# Editing a nanobody against ribosomal protein bS6

The site on small ribosomal subunit protein bS6 from the Microgenomates group posed a problem of mixed chemistry. Its strands and a neighboring loop put aromatic and aliphatic side chains among charges of both signs. Covering such a surface removes water from greasy and charged groups alike, and the gain from the first has to outweigh the cost of the second.

Target sequence: MKILKEKRVRSYELTFLVPASLTTVDIAAANTAVLALIKKHGLTITDQEDWGKKELAYPIRFSGKNEREAIYTHLVLEADAATVQAFEQAMYLQPNVIRHLLVQAEDAGTPVEDIKSGREA

Starting nanobody (VHH) sequence: QVQLQESGGGLVQPGGSLRLSCAASGSGAYFLFMGWYRQAPGKQRELVAAIDYNGIADYADSVKGRFTISRDNAKNTVYLQMNSLKPEDTAVYYCTALDVRGPRRYWGQGTQVTVSS

The predicted pose of the binder on its target:
């Protein structure tokens, strides 16, 4: 029987939302801060999609303003399961991130037969 | 495509309670937001409550303290517990969800809630 050092690396999907009402410079700064946070916690970005400006499900009060639209960024991450909890807590504290969604990617037991939806630019 | 199916509406006396449910079905979507709007006859559709994937909830002022929204992420289901119902809560209640993988907003067909004085 082979006993290996187990890394517990899993694939995760992160979507985060930045207010569309910010200036282009401030949007870029918010995005850069999230990317830096990912690196600080030892997570690896394996894919990034910028989905652009989209409506929110409802007006969200954020920093004294009702935000109706956000800039959506979608990332695929690889992370040690032991570090992901600390990273998610840190995401709650990021300025200019309205909301985020962090989910573990589905795997195991189901054949993956995805035709990825096309990217639009 | 994602489909939202509401249930749990009905006729109830003032002061009574109902629990609405909305289950999402269709190809594997992740919902950053799920929530409830309502529309009374002759009025515009208004937000009642919404909840994000992490459990952060927002409520209309008119329902705070009486309604509680919750979600079960494993089932892609959102719930609205409605207590201390009043005649002004009479409306069609619509489930809504925002799927962030292919960001589209979805609506259910609605469920009638009637509070009869």
């Amino acid at each position: 029987m082979k006993i290996l050092k187990e890394k517990r690396v899993r694939s995760y999907e992160l979507t985060f939302l930045v207010p569309a009402s910010l200036t282009t410079v401030d949007i870029a700064a918010a995005n850069t801060a999230v990317l830096a946070l990912i690196k600080k916690h030892g997570l690896t970005i394996t894919d990034q999609e910028d989905w652009g400006k989209k409506e929110l499900a409802y007006p969200i009060r954020f920093s004294g303003k009702n935000e109706r639209e956000a800039i959506y960024t979608h990332l695929v991450l690889e992370a040690d399961a032991a570090t992901v909890q600390a990273f998610e807590q840190a995401m709650y504290l990021q300025p200019n991130v309205i909301r985020h969604l962090l989910v573990q990617a589905e795997d195991a037991g189901t054949p993956v037969e995805d035709i990825k939806s096309g990217r639009e630019a | 495509q994602v489909q939202l199916q509401e249930s749990g509406g009905g006729l109830v006396q003032p002061g009574g309670s109902l629990r609405l449910s909305c289950a999402a079905s269709g190809s594997g979507a992740y919902f950053l937001f799920m929530g409830w709007y309502r529309q009374a006859p002759g009025k515009q559709r208004e937000l009642v409550a919404a909840i994000d994937y992490n459990g952060i909830a927002d409520y209309a002022d008119s329902v705070k303290g009486r309604f509680t929204i919750s979600r079960d992420n494993a089932k892609n289901t959102v719930y609205l517990q409605m207590n201390s119902l009043k005649p002004e809560d009479t409306a069609v209640y619509y489930c809504t969800a925002l799927d962030v993988r292919g960001p589209r907003r979805y609506w259910g067909q609605g469920t009638q809630v009637t509070v009869s004085s």

Binding was never measured, and all structures and outcomes here are computed predictions. Residues are numbered sequentially along each chain, without an antibody numbering scheme. Each variant was made from, and compared with, the best binder so far, called the parent sequence.

## Variant 1: Y53L

The starting binder had no reliable placement on the target, so the partners of its CDR2 residue Y53 were unknown. The sequence containing Y53L was predicted to bind more loosely and was dropped. Leucine removed an aromatic ring and a hydroxyl, but the complex stayed too uncertain to show whether either mattered.

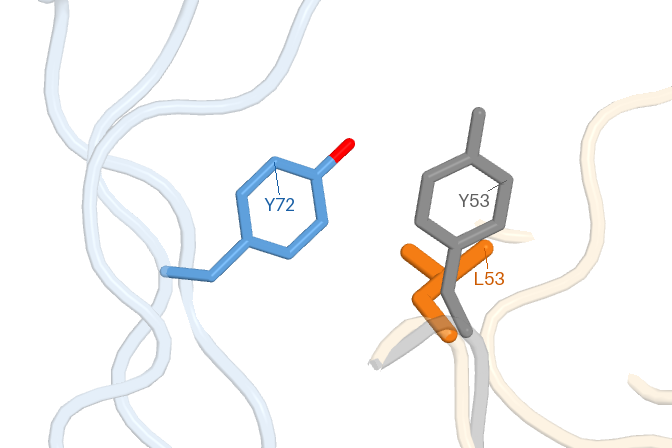
Y53L near target Y72, with the old binder overlaid on the new placement, the old side chain gray, the new one orange and target residues blue. These views use one predicted model apiece and draw its polar contacts as dashes; only those that persist from model to model count as bonds in the text.

## Variant 2: F33L/R101N

Binder F33 in CDR1 and R101 in CDR3 likewise had no assignable partners. After F33L/R101N, the binder was expected to bind more loosely, and the parent sequence stood. A ring and a positive charge had gone together, so neither loss could be blamed alone.

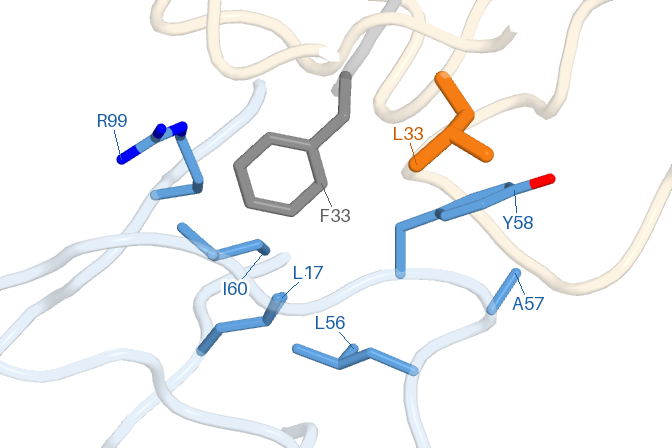
F33L with target L17, L56, A57, Y58, I60 and R99.

## Variant 3: R101H

This edit exchanged the binder's long, cationic R101, still unplaced, for a shorter, mostly neutral histidine. The predicted verdict was roughly neutral for binding, and the edit was not kept. Without a dependable complex, the tie said little about the position.

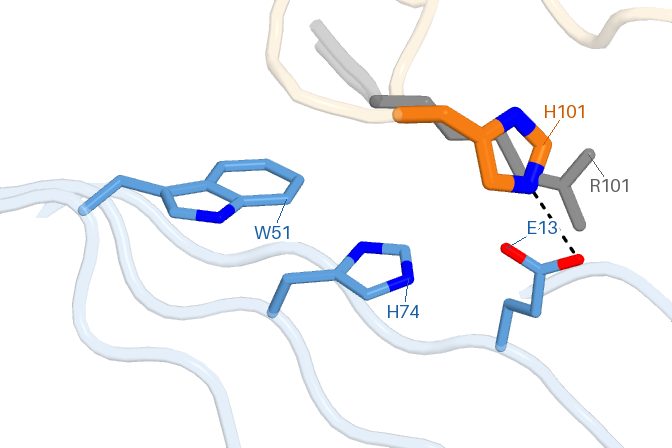
R101H with target E13, W51 and H74.

## Variant 4: F33V

Binder F33, its contacts unresolved, became a small, branched valine. The F33V variant's predicted engagement with the target faded, and it was set aside. Lost hydrophobic surface was a plausible cause, though no reliable geometry supported it.

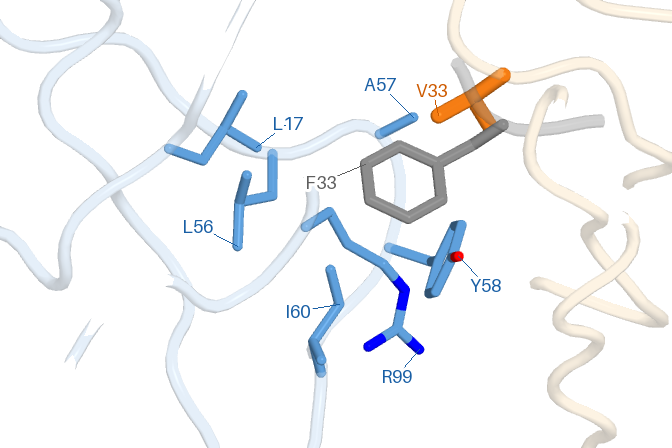
F33V with target L17, L56, A57, Y58, I60 and R99.

## Variant 5: Y30R/R105L

These edits added a positive charge to CDR1 and removed one from CDR3, at positions with no known partners. The mutant was expected to bind less avidly than the parent sequence and was dropped. Its placement remained uncertain, leaving the result unexplained.

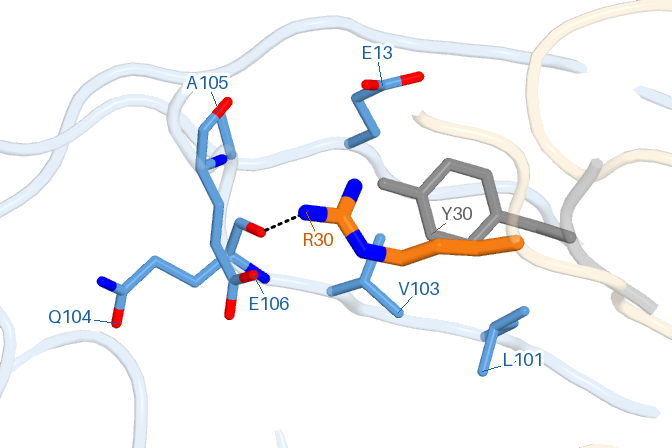
Y30R with target E13, L101, V103, Q104, A105 and E106.

## Variant 6: A50G

Binder A50 in CDR2, with no established contacts, lost its methyl group. The sequence containing A50G was predicted to bind more tightly and became the parent sequence.

The binder now had a credible placement, in which G50 only grazed Y58 of the target loop. So faint a contact suggested an indirect benefit: glycine may have left room for the tyrosine or let the binder's backbone adjust.

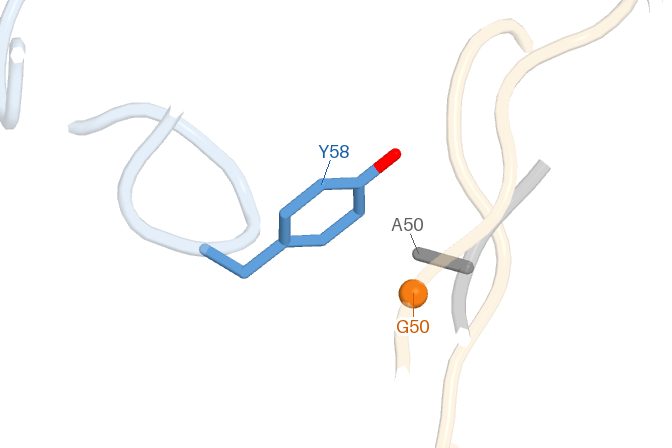
A50G beside target Y58.

## Variant 7: P103Q

Binder P103 in CDR3, which rested against target W51 and Y72, became glutamine. After P103Q, the binder was predicted to bind far tighter, and the edit was carried forward.

Q103 lay against target W51 and K54 and hydrogen-bonded to K54. The binder also shifted, bringing its Y37 against target Y58, its Y53 against target V103, and its N54 into a hydrogen bond with the backbone of target H100. Glutamine frees the backbone from proline's ring and offers an amide oxygen to lysine, so the gain probably reflected both the local bond and the wider reseating.

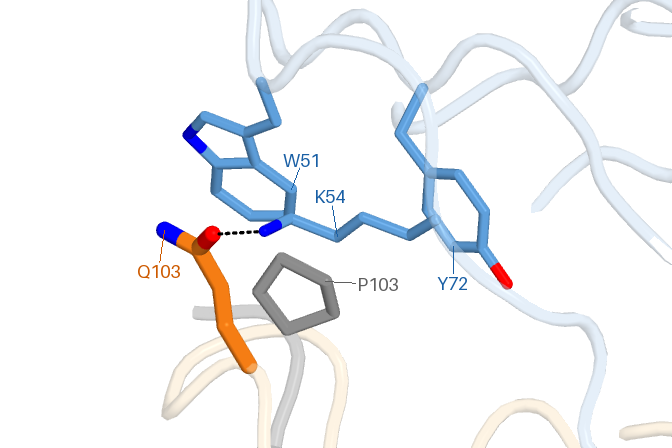
P103Q with target W51, K54 and Y72.

## Variant 8: V100L/Q103Y

Both edits enlarged CDR3 residues that touched target W51, with Q103 also bonded to target K54. The predicted verdict was destabilizing for binding, and neither was kept.

In a shifted complex, binder L100 met target H74 and L101. Binder Y103 lay against target K54, E55 and Y72 and hydrogen-bonded to the E55 backbone. These contacts apparently failed to repay the loss of W51 packing and the K54 bond, although the two edits' effects could not be separated.

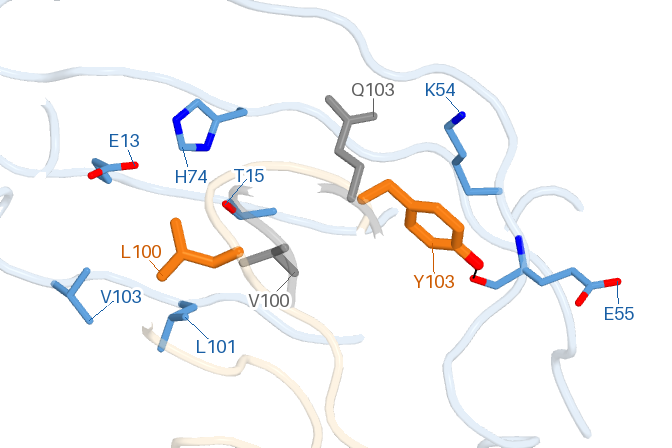
V100L/Q103Y with target E13, T15, K54, E55, H74, L101 and V103.

## Variant 9: F33Y

This edit added a hydroxyl to binder F33, whose ring nestled among target L17, L56, A57, Y58, I60 and R99. The variant's modelled engagement with the target faded sharply, so the parent sequence stood.

The binder could no longer be placed reliably. A hydroxyl needs both space and a hydrogen-bond partner when buried, and this largely nonpolar pocket may have offered neither.

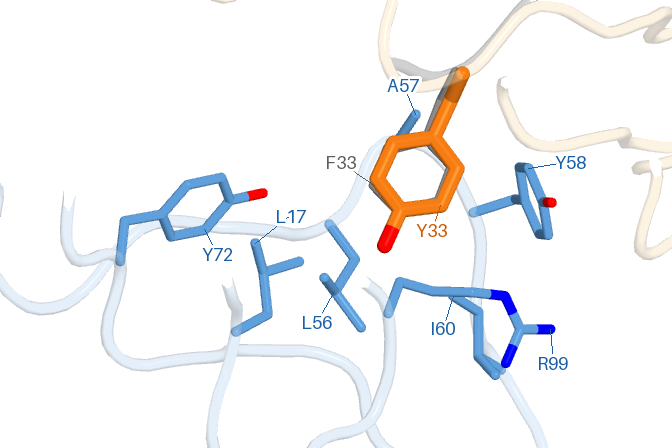
F33Y with target L17, L56, A57, Y58, I60, Y72 and R99.

## Variant 10: Y30R

Binder Y30 in CDR1, which leaned on target V103, became arginine. The Y30R mutant was expected to bind less avidly than the parent sequence and was discarded.

R30 formed a salt bridge with target E13. Meanwhile binder R101 moved against target W51, and binder Q103 lost both its W51 contact and its bond to target K54. The new ion pair seemed to be worth less than the hydrophobic contact and CDR3 arrangement it replaced.

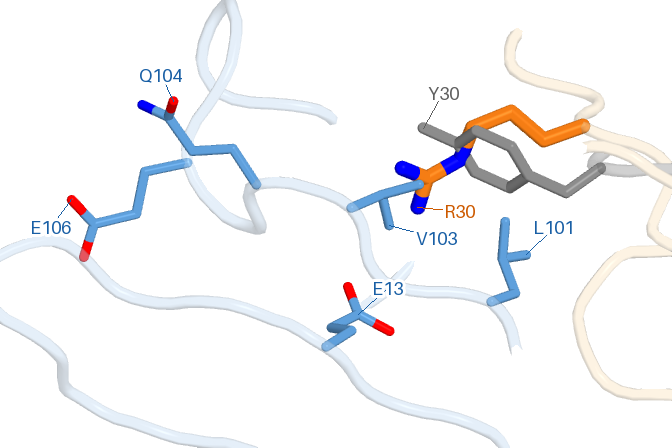
Y30R with target E13, L101, V103, Q104 and E106.

## Variant 11: D58N

Binder D58 in CDR2 touched target Y58 and formed a salt bridge with target R99. The sequence containing D58N was predicted to bind far more loosely and was not retained.

N58 still touched Y58 and hydrogen-bonded to the backbone of target P59, but the salt bridge was gone, as was the packing of binder Y37 against Y58. Because asparagine nearly matches aspartate in size, the missing negative charge was the likeliest cause.

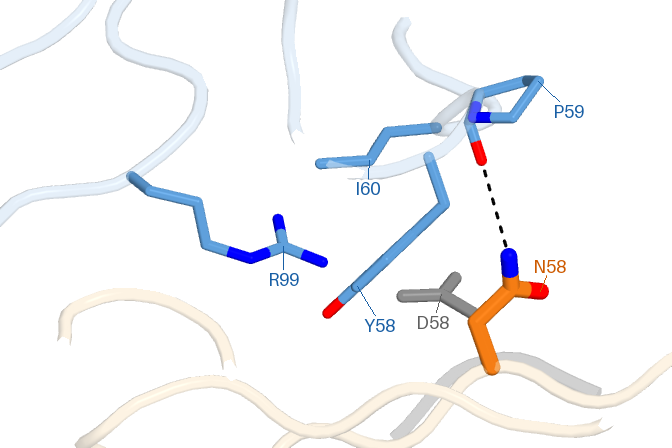
D58N with target Y58, P59, I60 and R99.

## Variant 12: F33V

F33V recurred, now in a parent sequence whose F33 sat between target L17, R99 and the loop around Y58. After this edit, the binder was expected to bind far more loosely, and phenylalanine stayed.

No dependable placement survived. Valine was probably too short to fill the pocket. Together with the tyrosine result, this suggested a need for both bulk and a nonpolar tip.

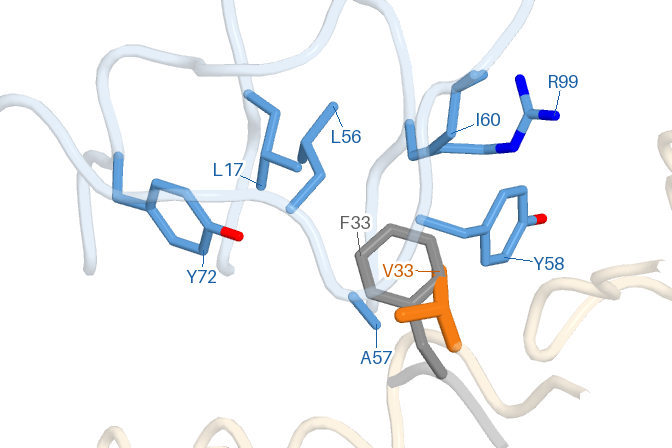
F33V with target L17, L56, A57, Y58, I60, Y72 and R99.

## Variant 13: Q103A

Binder Q103, which contacted target W51 and bonded to K54, was trimmed to alanine. The predicted verdict was strongly destabilizing for binding, and the edit was dropped.

A103 touched target K54 and Y72 without a hydrogen bond. As the binder shifted, its Y30 reached target A108 and its D52 backbone bonded to target Y58, while its Y53 left target V103. Alanine also lacks proline's ring, so glutamine's earlier benefit probably required its side chain, beyond any backbone freedom.

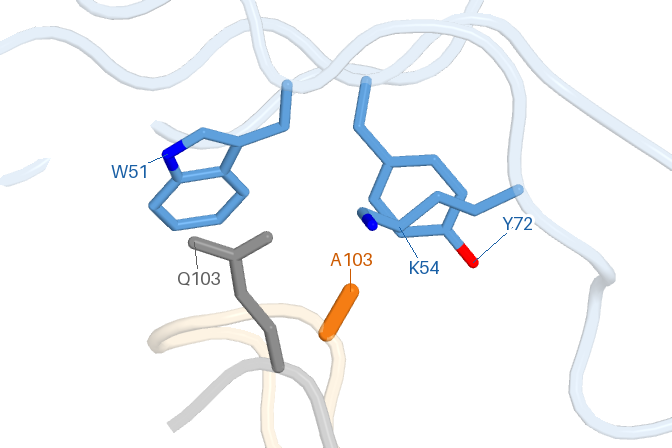
Q103A with target W51, K54 and Y72.

## Variant 14: L98D/D99E

In CDR3, binder L98 rested on target Y72, while D99 had no persistent partner. The L98D/D99E variant's predicted engagement with the target intensified, and both edits entered the parent sequence.

D98 touched target A57, and E99 still made no lasting contact. Binder R101 gained packing against target E13, and binder R105 traded a hydrogen bond to the target backbone at A57 for one at E55. Binder Y37 lost its packing against target Y58. The edits may have helped by repositioning the CDR3 arginines, but neither was tested alone.

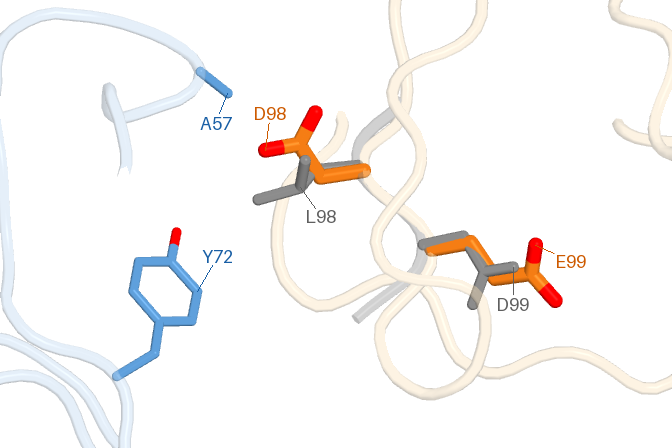
L98D/D99E with target A57 and Y72.

## Variant 15: Q103P

This edit returned binder Q103, then touching target W51 and bonded to K54, to the original proline. The mutant was expected to bind far less avidly than the parent sequence and was set aside.

P103 kept the W51 contact but not the K54 bond. In CDR2, Y53 left target V103, N54 lost its bond to target H100, and D58 lost its salt bridge to target R99. New backbone hydrogen bonds from binder D52 to target Y58 and binder V100 to target T15 apparently did not compensate. Position 103 again seemed to influence how CDR2 was seated.

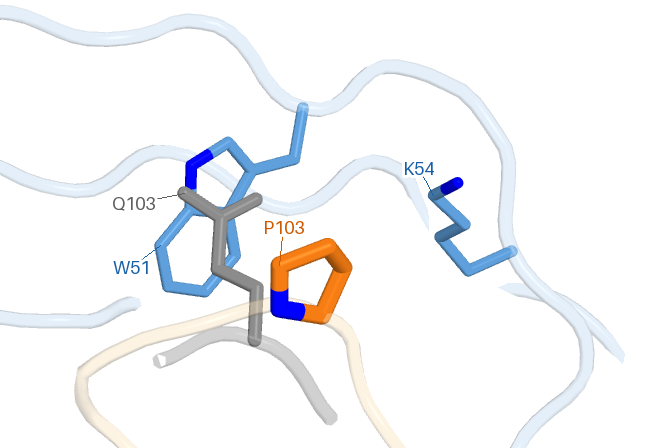
Q103P with target W51 and K54, the old binder overlaid on the new placement.

## Variant 16: D52L/R101N

These edits replaced binder D52 in CDR2 and R101 in CDR3, which formed salt bridges with target R99 and E13, respectively. The sequence containing D52L/R101N was predicted to bind far more loosely and was discarded.

The binder docked differently, with L52 against target T24, I27 and A28, and N101 lacking a steady partner. The charge pairs had plausibly helped orient it, though their separate contributions were unresolved.

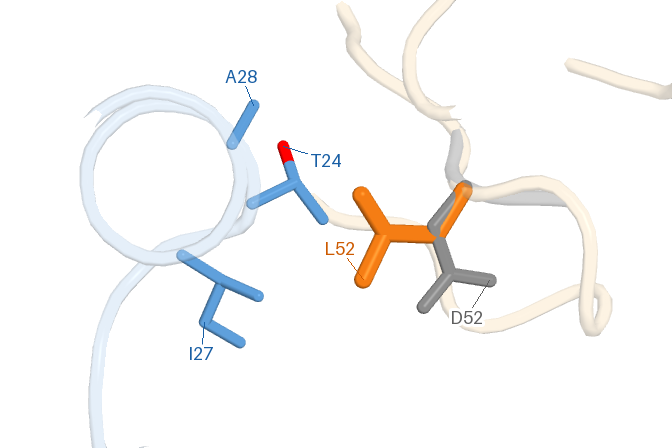
D52L with target T24, I27 and A28, the old binder overlaid on the new placement.

## Variant 17: R101T

Binder R101, which lay along target E13 and paired with its charge, became threonine. After R101T, the binder was predicted to bind more loosely, so arginine stayed.

T101 touched target W51, while binder V100 and Q103 lost that ring and binder L32 left target L101. Losing the salt bridge and disturbing nearby packing probably both contributed. The earlier tie with histidine came before the binder had a reliable placement, when this bridge may not have existed.

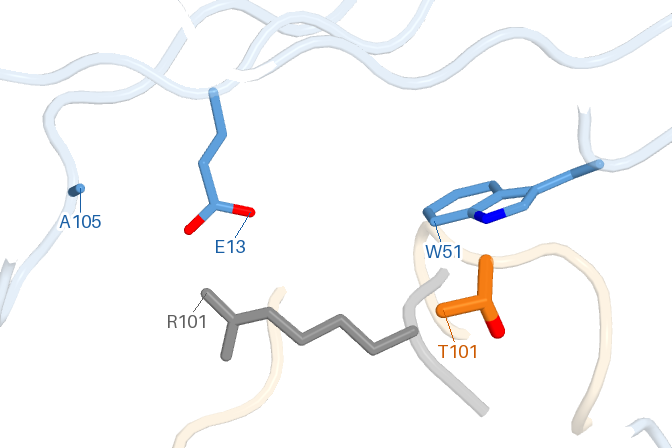
R101T with target E13, W51 and A105.

## Variant 18: Q103G

This edit removed the side chain of binder Q103, which touched target W51 and bonded to K54. The predicted verdict was strongly destabilizing for binding, and the parent sequence stood.

G103 made no lasting contact, binder V100 left target W51, and binder R101 lost its packing against target E13. Glycine probably removed an anchor and loosened the surrounding loop.

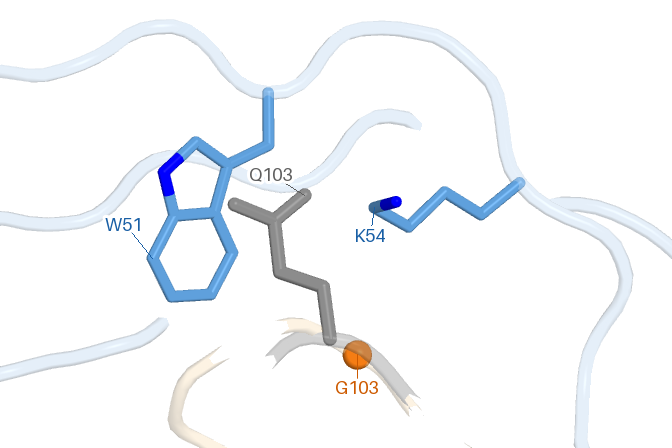
Q103G with target W51 and K54.

## The design carrying A50G/L98D/D99E/P103Q

The best design overall was variant 14. It had a confidently modelled interface and was predicted to bind far more tightly than the starting nanobody.

Final sequence: QVQLQESGGGLVQPGGSLRLSCAASGSGAYFLFMGWYRQAPGKQRELVAGIDYNGIADYADSVKGRFTISRDNAKNTVYLQMNSLKPEDTAVYYCTADEVRGQRRYWGQGTQVTVSS

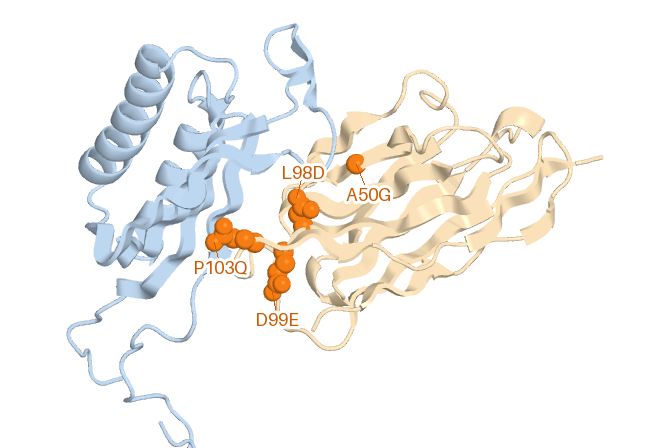
The final complex, with the target pale blue, the binder pale orange and the side chains that differ from the start as orange spheres.

## What this target wants from a binder

The predictions favored phenylalanine at binder position 33, in the pocket between target L17 and the Y58 loop, and glutamine at 103, able to lie against target W51 while bonding to K54. They also favored matched charges, with binder D58 facing target R99 and binder R101 facing target E13. Binder D52 paired with R99 too, but was never edited alone.

Around these anchors, the predictions preferred glycine to alanine at binder position 50, tyrosine to arginine at 30, and D98/E99 as a pair. They argued against shrinking F33 or giving it a hydroxyl, neutralizing the salt-bridging residues, and placing proline, alanine or glycine at 103. New contacts were generally a poor trade for predicted binding when they displaced the ones holding CDR2 and CDR3 in place.